An isoleucine on a helix of the plasmid stabilization system protein ParE, from Mucilaginibacter, lies at the centre of the site considered here, between two lysines, an aspartate and a nearby strand. The binder is a helical miniprotein of 75 residues. All structures are predicted, and every binding outcome is inferred from them rather than measured.

Target sequence: MAKRRSLKIIILPTAQQDLREIVSFIAKDSPAYAKREKLLIIEIIDKLGYFPELGTIFNYKNVNARKFPFRSYLIIYRLIDDSLMEILSIHHHARSFSNNPALDTDDE

Starting binder: MSPEEREALRIARAYFEDGNPEPELMDREELRRFLRAAKRAADRLIREGSIQGLYADVLYDDARDYYEELLEEAQ

Co-folded model of the target and the binder:
């Protein structure tokens, strides 16, 4: 009887910074909501370690990666081998929406 | 990970996840020292890229907020 094993997960510095920025952005409006969203992001990353194929394969900056949409976020990760996963980036649509470049666009 | 860091993470997890009732047994200085040690452990794990560090950081924030509220209300 085989037990399900999670891959080891390494959160790369870029993804750690992304998470800090997302949490800081949300906390400006609601510190409590920011805490909840942070935990939800951590939990979905943990789940991806158990189910690494949930994300769709795509080419991310010349890296063969996977993307997994979750709430207002896009988790970008890659599988190094059958035991190790790296989280490359976390994109936040709501932060992008709040900082909409169309509102501040100065160029064509 | 140092033994002190491992113990701090274990205690923080027990407080948040298991509901282990230790705050009523600590004076204010012991609680602050414990929370500071837990934060140092979480920060080290985060620098290593560990998801356990991210969990510990969330648990630390909740434990700190819970215990500070509890101590204020007890007065």
């Amino acid at each position: 009887m085989a037990k399900r094993r999670s891959l080891k997960i390494i959160i790369l510095p870029t993804a750690q910074q992304d998470l800090r920025e997302i949490v800081s952005f949300i906390a400006k409006d609601s510190p409590a909501y920011a805490k909840r969203e942070k935990l939800l992001i951590i939990e979905i990353i943990d789940k991806l370690g158990y189910f690494p194929e949930l994300g769709t394969i795509f080419n991310y900056k010349n890296v063969n990666a996977r993307k997994f949409p979750f709430r207002s976020y896009l988790i970008i990760y890659r599988l190094i081998d059958d035991s190790l996963m790296e989280i490359l980036s976390i994109h936040h649509h709501a932060r992008s929406f709040s900082n909409n470049p169309a509102l501040d666009t100065d160029d064509e | 990970m140092s033994p002190e860091e491992r113990e701090a993470l274990r205690i923080a997890r027990a407080y948040f996840e298991d509901g282990n009732p230790e705050p009523e047994l600590m004076d204010r200085e012991e609680l602050r020292r414990f929370l500071r040690a837990a934060k140092r452990a979480a920060d080290r794990l985060i620098r290593e890229g560990s998801i356990q560090g991210l969990y510990a950081d969330v648990l630390y924030d909740d434990a700190r907020d819970y215990y500070e509220e509890l101590l204020e209300e007890a007065q």

That central residue, target Ile42, meets Ile51, Leu54 and Tyr55 of the binder's third helix. Further along this helix, binder Asp57 pairs with target Lys38, and binder Asp62 and Asp65 with target Lys35. Each variant is made from the best binder so far, called the working design. Residues belong to the binder unless assigned to the target.

## Position 49

The binder carrying Gly49 to Phe is predicted to bind far less well than the starting design. Gly49, in the loop before helix 3, forms a backbone-to-backbone hydrogen bond with target Ile11, whereas the variant cannot be placed reliably. Glycine probably permits a turn or close approach that a bulky ring prevents.

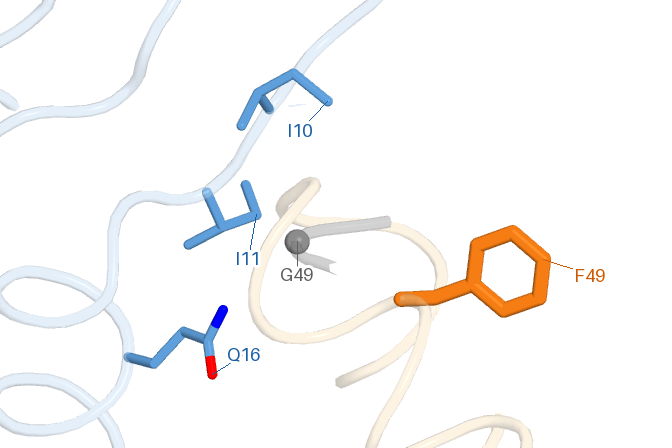
Gly49 to Phe, laid onto the earlier pose near target Ile10, Ile11 and Gln16, with the old side chain gray, the new one orange and target residues blue. The close-ups each come from a single predicted structure, whose polar contacts are dashed; the text follows the consensus of the predictions, so the two can differ.

## Positions 48, 50, 58 and 61

If Glu48 to Trp, Ser50 to Asp, Val58 to Leu and Asp61 to His are made together, the working design is expected to remain much the better binder. Val58 rests against target Lys38 and Leu39, while the other three only graze the target. No dependable binding mode remains, and the loss cannot be assigned to one mutation.

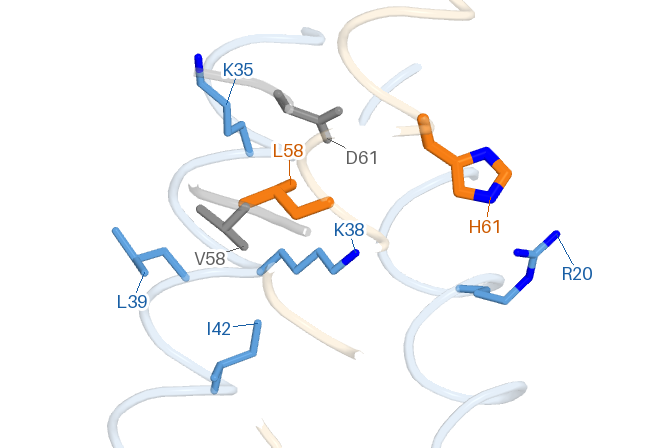
Val58 to Leu and Asp61 to His, with target Lys35, Lys38, Leu39 and Ile42.

## Position 51

With Ile51 to Ser, the modelled complex is likely far looser. Ile51 fits against target Ile9, Ile42, Ile45 and Asp46, and the variant has no well-defined placement. A small hydroxyl side chain presumably leaves this largely hydrophobic patch uncovered.

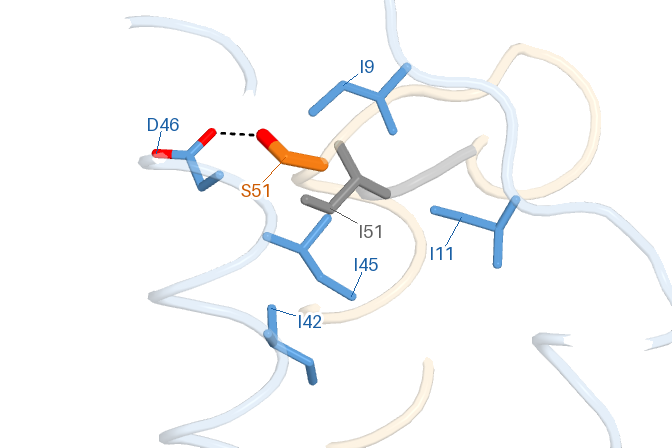
Ile51 to Ser, with target Ile9, Ile42, Ile45 and Asp46.

## Position 48

The binder carrying Glu48 to Lys is predicted to outperform the working design, and replaces it. Both side chains, at the end of helix 2, merely brush target Ile10. The charge reversal may suit this acidic binder, but the contacts do not explain the gain.

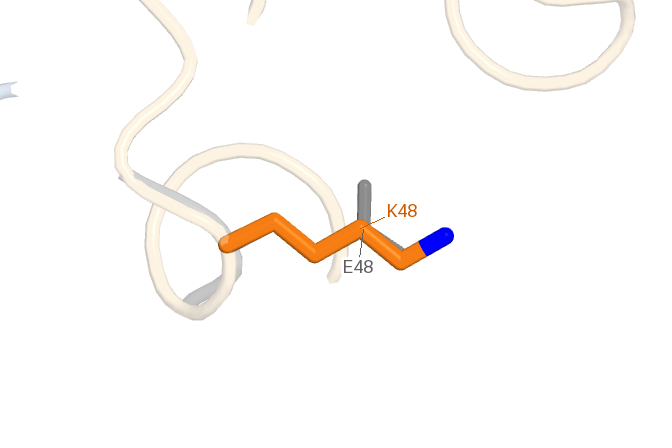
Glu48 to Lys, with no target residue close enough to draw.

## Positions 49, 54, 55 and 62

Combining Gly49 to Val, Leu54 to Trp, Tyr55 to Ile and Asp62 to Trp leaves the working design far ahead in predicted binding. The original residues supply the backbone bond to target Ile11, packing around target Ile42, a hydrogen bond to target Asp46 and a salt bridge to target Lys35. The variant finds no reliable fit, with several possible causes.

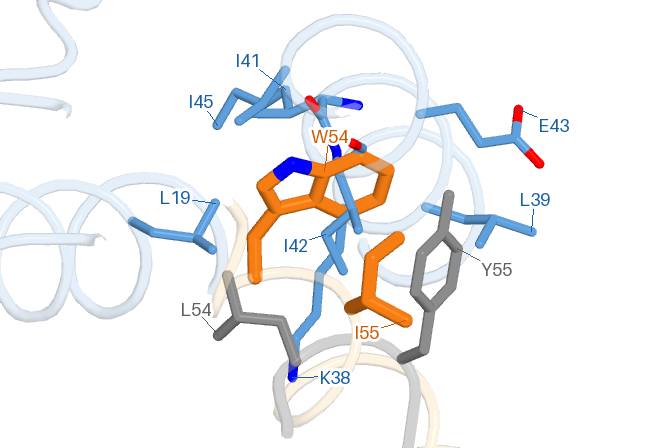
Leu54 to Trp and Tyr55 to Ile, laid onto the earlier pose near target Leu19, Leu39 and Ile42.

## Position 39

The complex bearing Lys39 to Arg is computed to be looser. Neither side chain at this helix 2 position keeps contact with the target, and the charge is unchanged, so the interface offers no explanation.

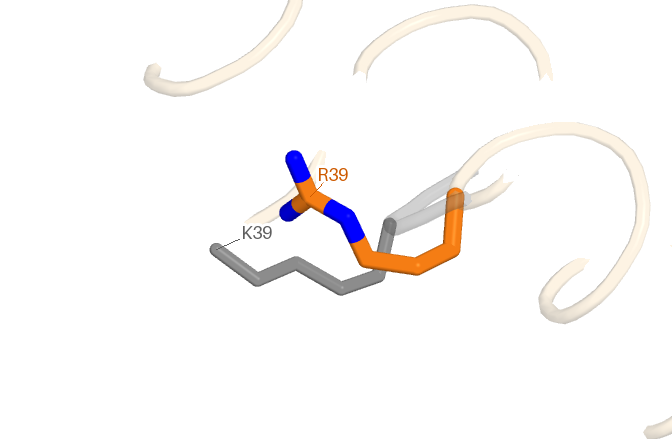
Lys39 to Arg, with no target residue nearby.

## Position 38

The binder carrying Ala38 to Leu is predicted to bind far better and becomes the working design. This helix 2 position has no lasting target contact before or after, but Ile51 gains packing against target Ile11. Leucine may fill out the binder's core and so adjust how helix 3 is presented.

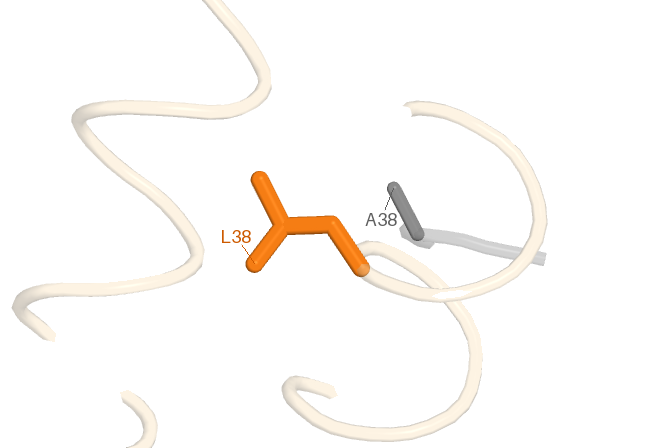
Ala38 to Leu, with no target residue in range.

## Positions 16, 55, 61 and 62

If Phe16 to Trp, Tyr55 to Arg, Asp61 to Asn and Asp62 to Leu are introduced, the working design is expected to stay far superior. Phe16 and Tyr55 both lie against target Leu39, while the aspartates only skim target Lys35 at this stage. The variant's placement is uncertain. Putting arginine's charge on a hydrophobic surface is a plausible cause, though not an isolated one.

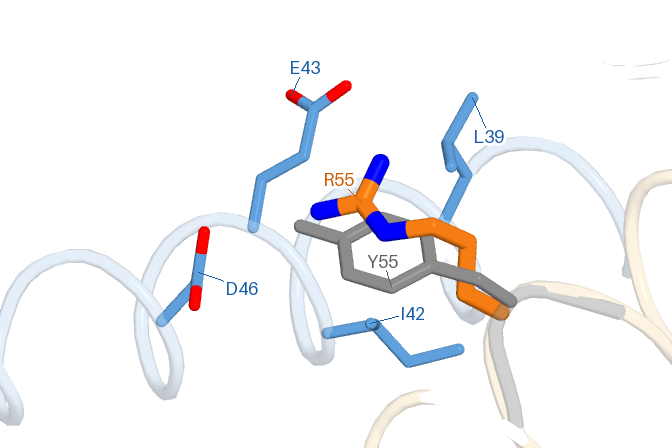
Tyr55 to Arg, with target Leu39, Ile42, Glu43 and Asp46.

## Position 54

With Leu54 to Arg, the predicted complex is much looser. Leu54 nestles among target Ile11, Leu19 and Ile42, and no credible arrangement survives its replacement. These nonpolar neighbours probably cannot compensate for burying a charge.

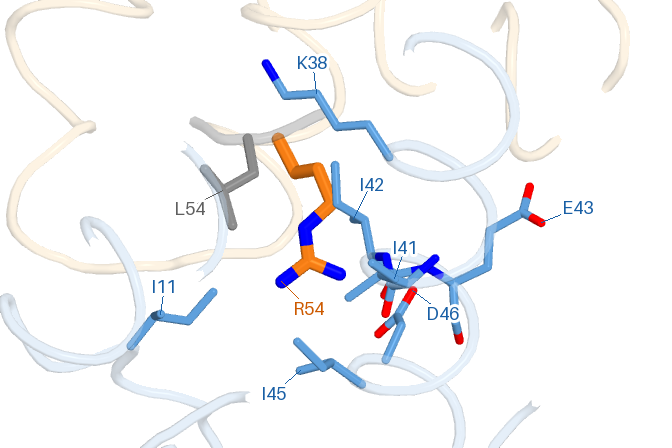
Leu54 to Arg, laid onto the earlier pose near target Ile11, Ile42 and Ile45.

## Position 23

The binder carrying Pro23 to Tyr surpasses the working design in computed binding and is carried forward. Neither residue at this loop position steadily engages the target. An effect on the loop's shape is possible, but the contacts give no reason.

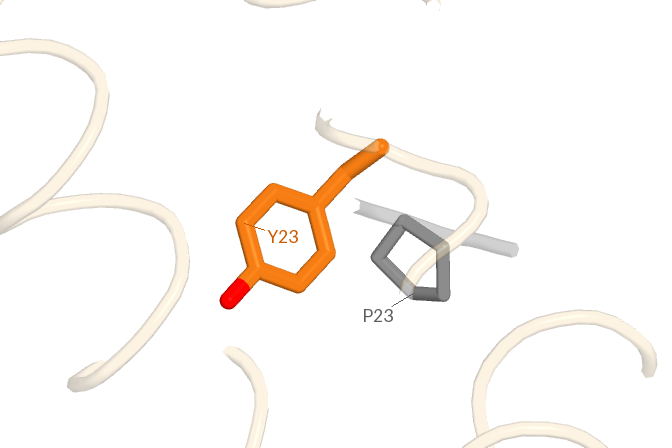
Pro23 to Tyr, with no target residue nearby.

## Position 55

Making Tyr55 to Gln leaves the working design much the stronger predicted binder. Tyrosine spans target Leu39, Ile42, Glu43 and Asp46, hydrogen bonding to the last, whereas glutamine scarcely reaches target Ile42 and Asp46. Phe16 picks up packing on target Ile42, Glu43 and Asp46, and Val58 loses its hold on target Lys38. A polar group without the ring appears insufficient.

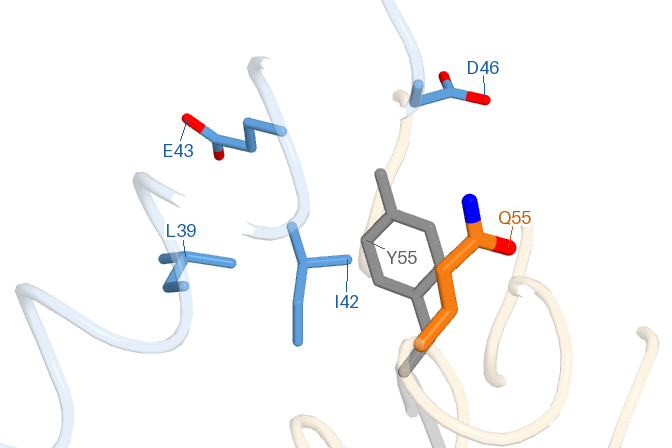
Tyr55 to Gln, with target Leu39, Ile42, Glu43 and Asp46.

## Positions 46, 51, 55 and 58

The complex bearing Ile46 to Asp, Ile51 to Arg, Tyr55 to Leu and Val58 to Asp is modelled as far looser. The Ile46 backbone bonds to target Gln16, and the others cover the target helix from Lys38 to Asp46. The variant lacks a trustworthy pose, perhaps because charges replace so much nonpolar surface.

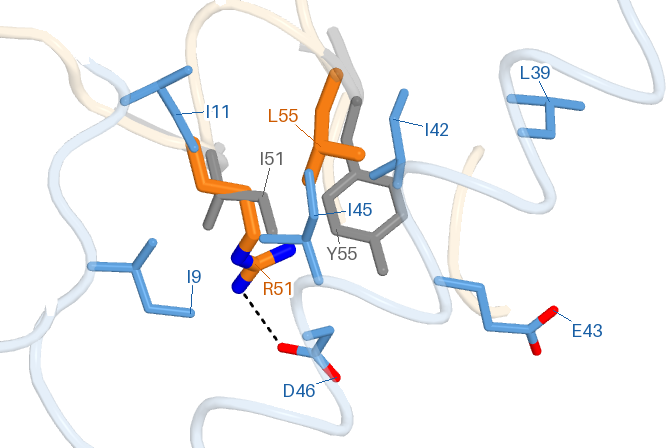
Ile51 to Arg and Tyr55 to Leu, with target Leu39, Ile42, Ile45 and Asp46.

## Position 16

The binder carrying Phe16 to Tyr is predicted to fall far short of the working design. Phenylalanine reaches from helix 1 to target Leu39, while tyrosine holds no stable target contact. The added hydroxyl may be hard to accommodate in a nonpolar space, displacing the ring.

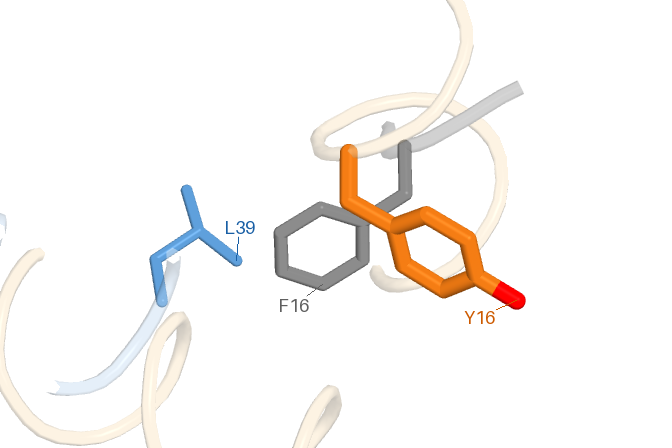
Phe16 to Tyr, with target Leu39.

## Positions 23, 41, 57 and 64

If Tyr23 to Phe, Ala41 to Ile, Asp57 to Glu and Arg64 to Ser are combined, the working design is roughly matched in predicted binding, and it is retained. Glu57 preserves the salt bridge to target Lys38, and the other positions remain without steady target contact, consistent with little net change.

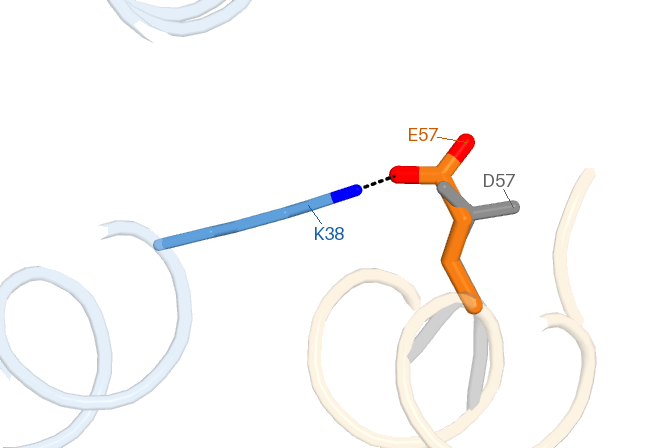
Asp57 to Glu, with target Lys38.

## Positions 44, 46, 57 and 58

With Arg44 to Lys, Ile46 to Leu, Asp57 to Ser and Val58 to Ala, the modelled complex is likely tighter, and all four enter the working design. On helix 2, position 44 stays off the interface, while Leu46 keeps the backbone bond to target Gln16 and adds packing against it.

On helix 3, Ser57 trades the salt bridge to target Lys38 for a hydrogen bond, and Ala58 only grazes target Lys38 and Ile42. Asp61 now pairs with target Lys38 and leans on target Lys35, though Tyr55 loses packing on target Glu43. The smaller side chains may let Asp61 approach, but no single mutation can be credited.

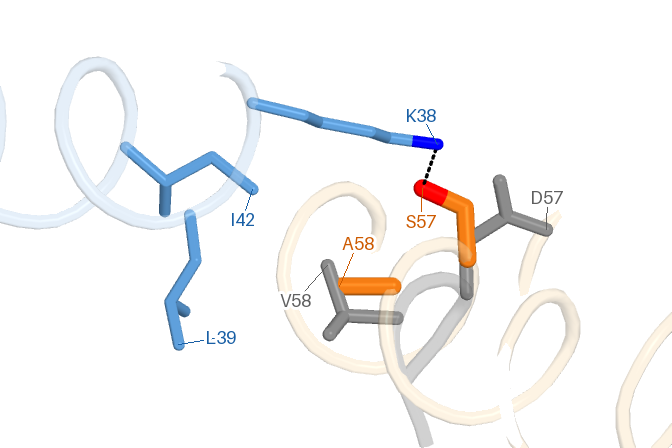
Val58 to Ala and Asp57 to Ser, with target Lys38, Leu39 and Ile42.

## Positions 46, 55, 57 and 62

The binder carrying Leu46 to Gln, Tyr55 to Leu, Ser57 to Asn and Asp62 to Glu is predicted to bind far worse. The replaced residues form polar links to target Gln16, Asp46, Lys38 and Lys35 respectively, and the variant cannot be positioned with confidence. Losing Tyr55 is a reasonable suspect, given the glutamine variant, but the others may contribute.

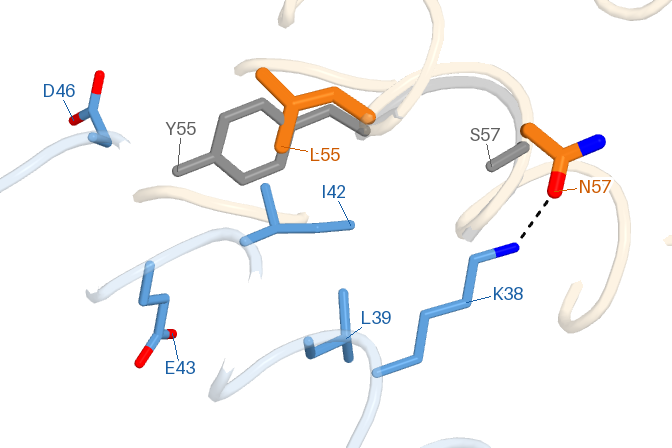
Tyr55 to Leu and Ser57 to Asn, with target Lys38, Leu39, Ile42 and Asp46.

## Position 2

If Ser2 to Thr is made, expected binding is about equal, and the working design stands. Both are small hydroxyl residues, and neither makes a persistent target contact from the amino terminus.

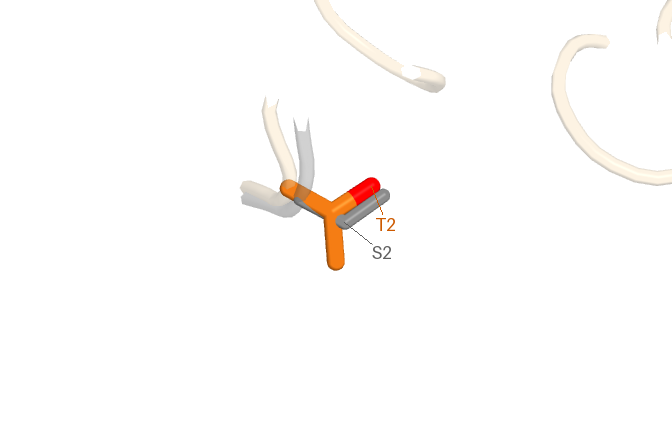
Ser2 to Thr, with no target residue in range.

## Position 51 revisited

The complex bearing Ile51 to Val is predicted to be looser. Isoleucine lies against Ile42, Ile45 and Asp46 of the target helix, whereas valine meets Ile9 and Ile11 of the target strand. The loss is milder than with serine, suggesting that hydrophobicity preserves the pose while isoleucine's extra carbon improves the fit.

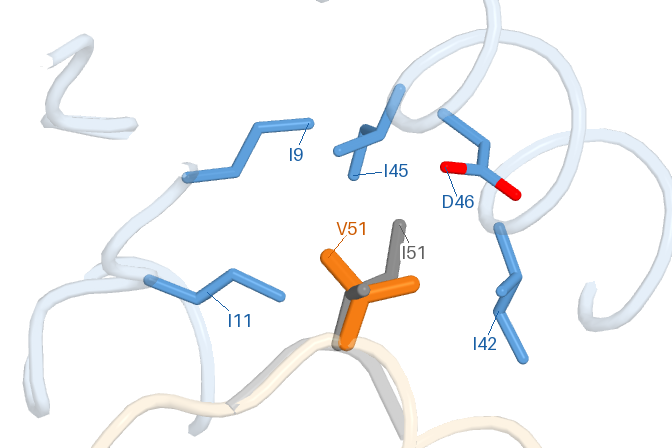
Ile51 to Val, with target Ile9, Ile11, Ile42, Ile45 and Asp46.

## The resulting design

The best design overall carries Pro23 to Tyr, Ala38 to Leu, Arg44 to Lys, Ile46 to Leu, Glu48 to Lys, Asp57 to Ser and Val58 to Ala. Its interface is confidently modelled, and it is predicted to bind far better than the starting binder.

Final sequence: MSPEEREALRIARAYFEDGNPEYELMDREELRRFLRALKRAADKLLRKGSIQGLYASALYDDARDYYEELLEEAQ

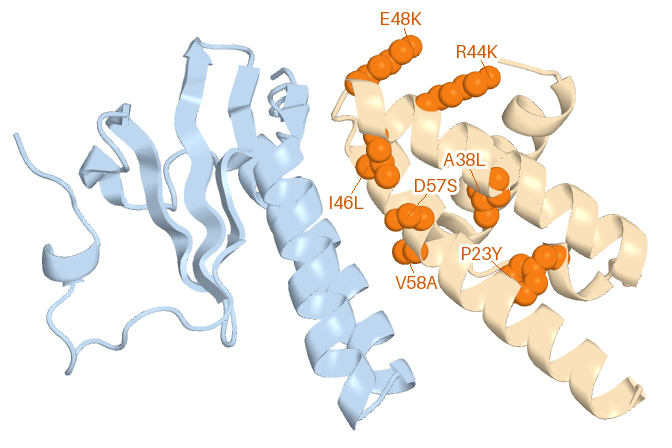
The whole final complex, with the target pale blue, the binder pale orange and side chains that differ from the start as orange spheres.

The predictions favor a hydrophobic face around target Ile42 and Leu39: isoleucine at binder position 51, leucine at 54, phenylalanine at 16, and tyrosine at 55, which also hydrogen bonds to target Asp46. At one edge they favor Gly49 for backbone pairing with target Ile11, alongside Leu46 against target Gln16. At the other, Ser57, Asp61, Asp62 and Asp65 provide polar and acidic partners for target Lys35 and Lys38, with some latitude at binder positions 57 and 58.

They disfavor bulk at position 49, a shorter or polar side chain at 51, positive charge at 54, loss of the ring at 55 and a hydroxyl at 16. The gains traceable to single mutations, at 23, 38 and 48, involve little or no target contact, so the predictions favor preserving the central face while refining the scaffold around it.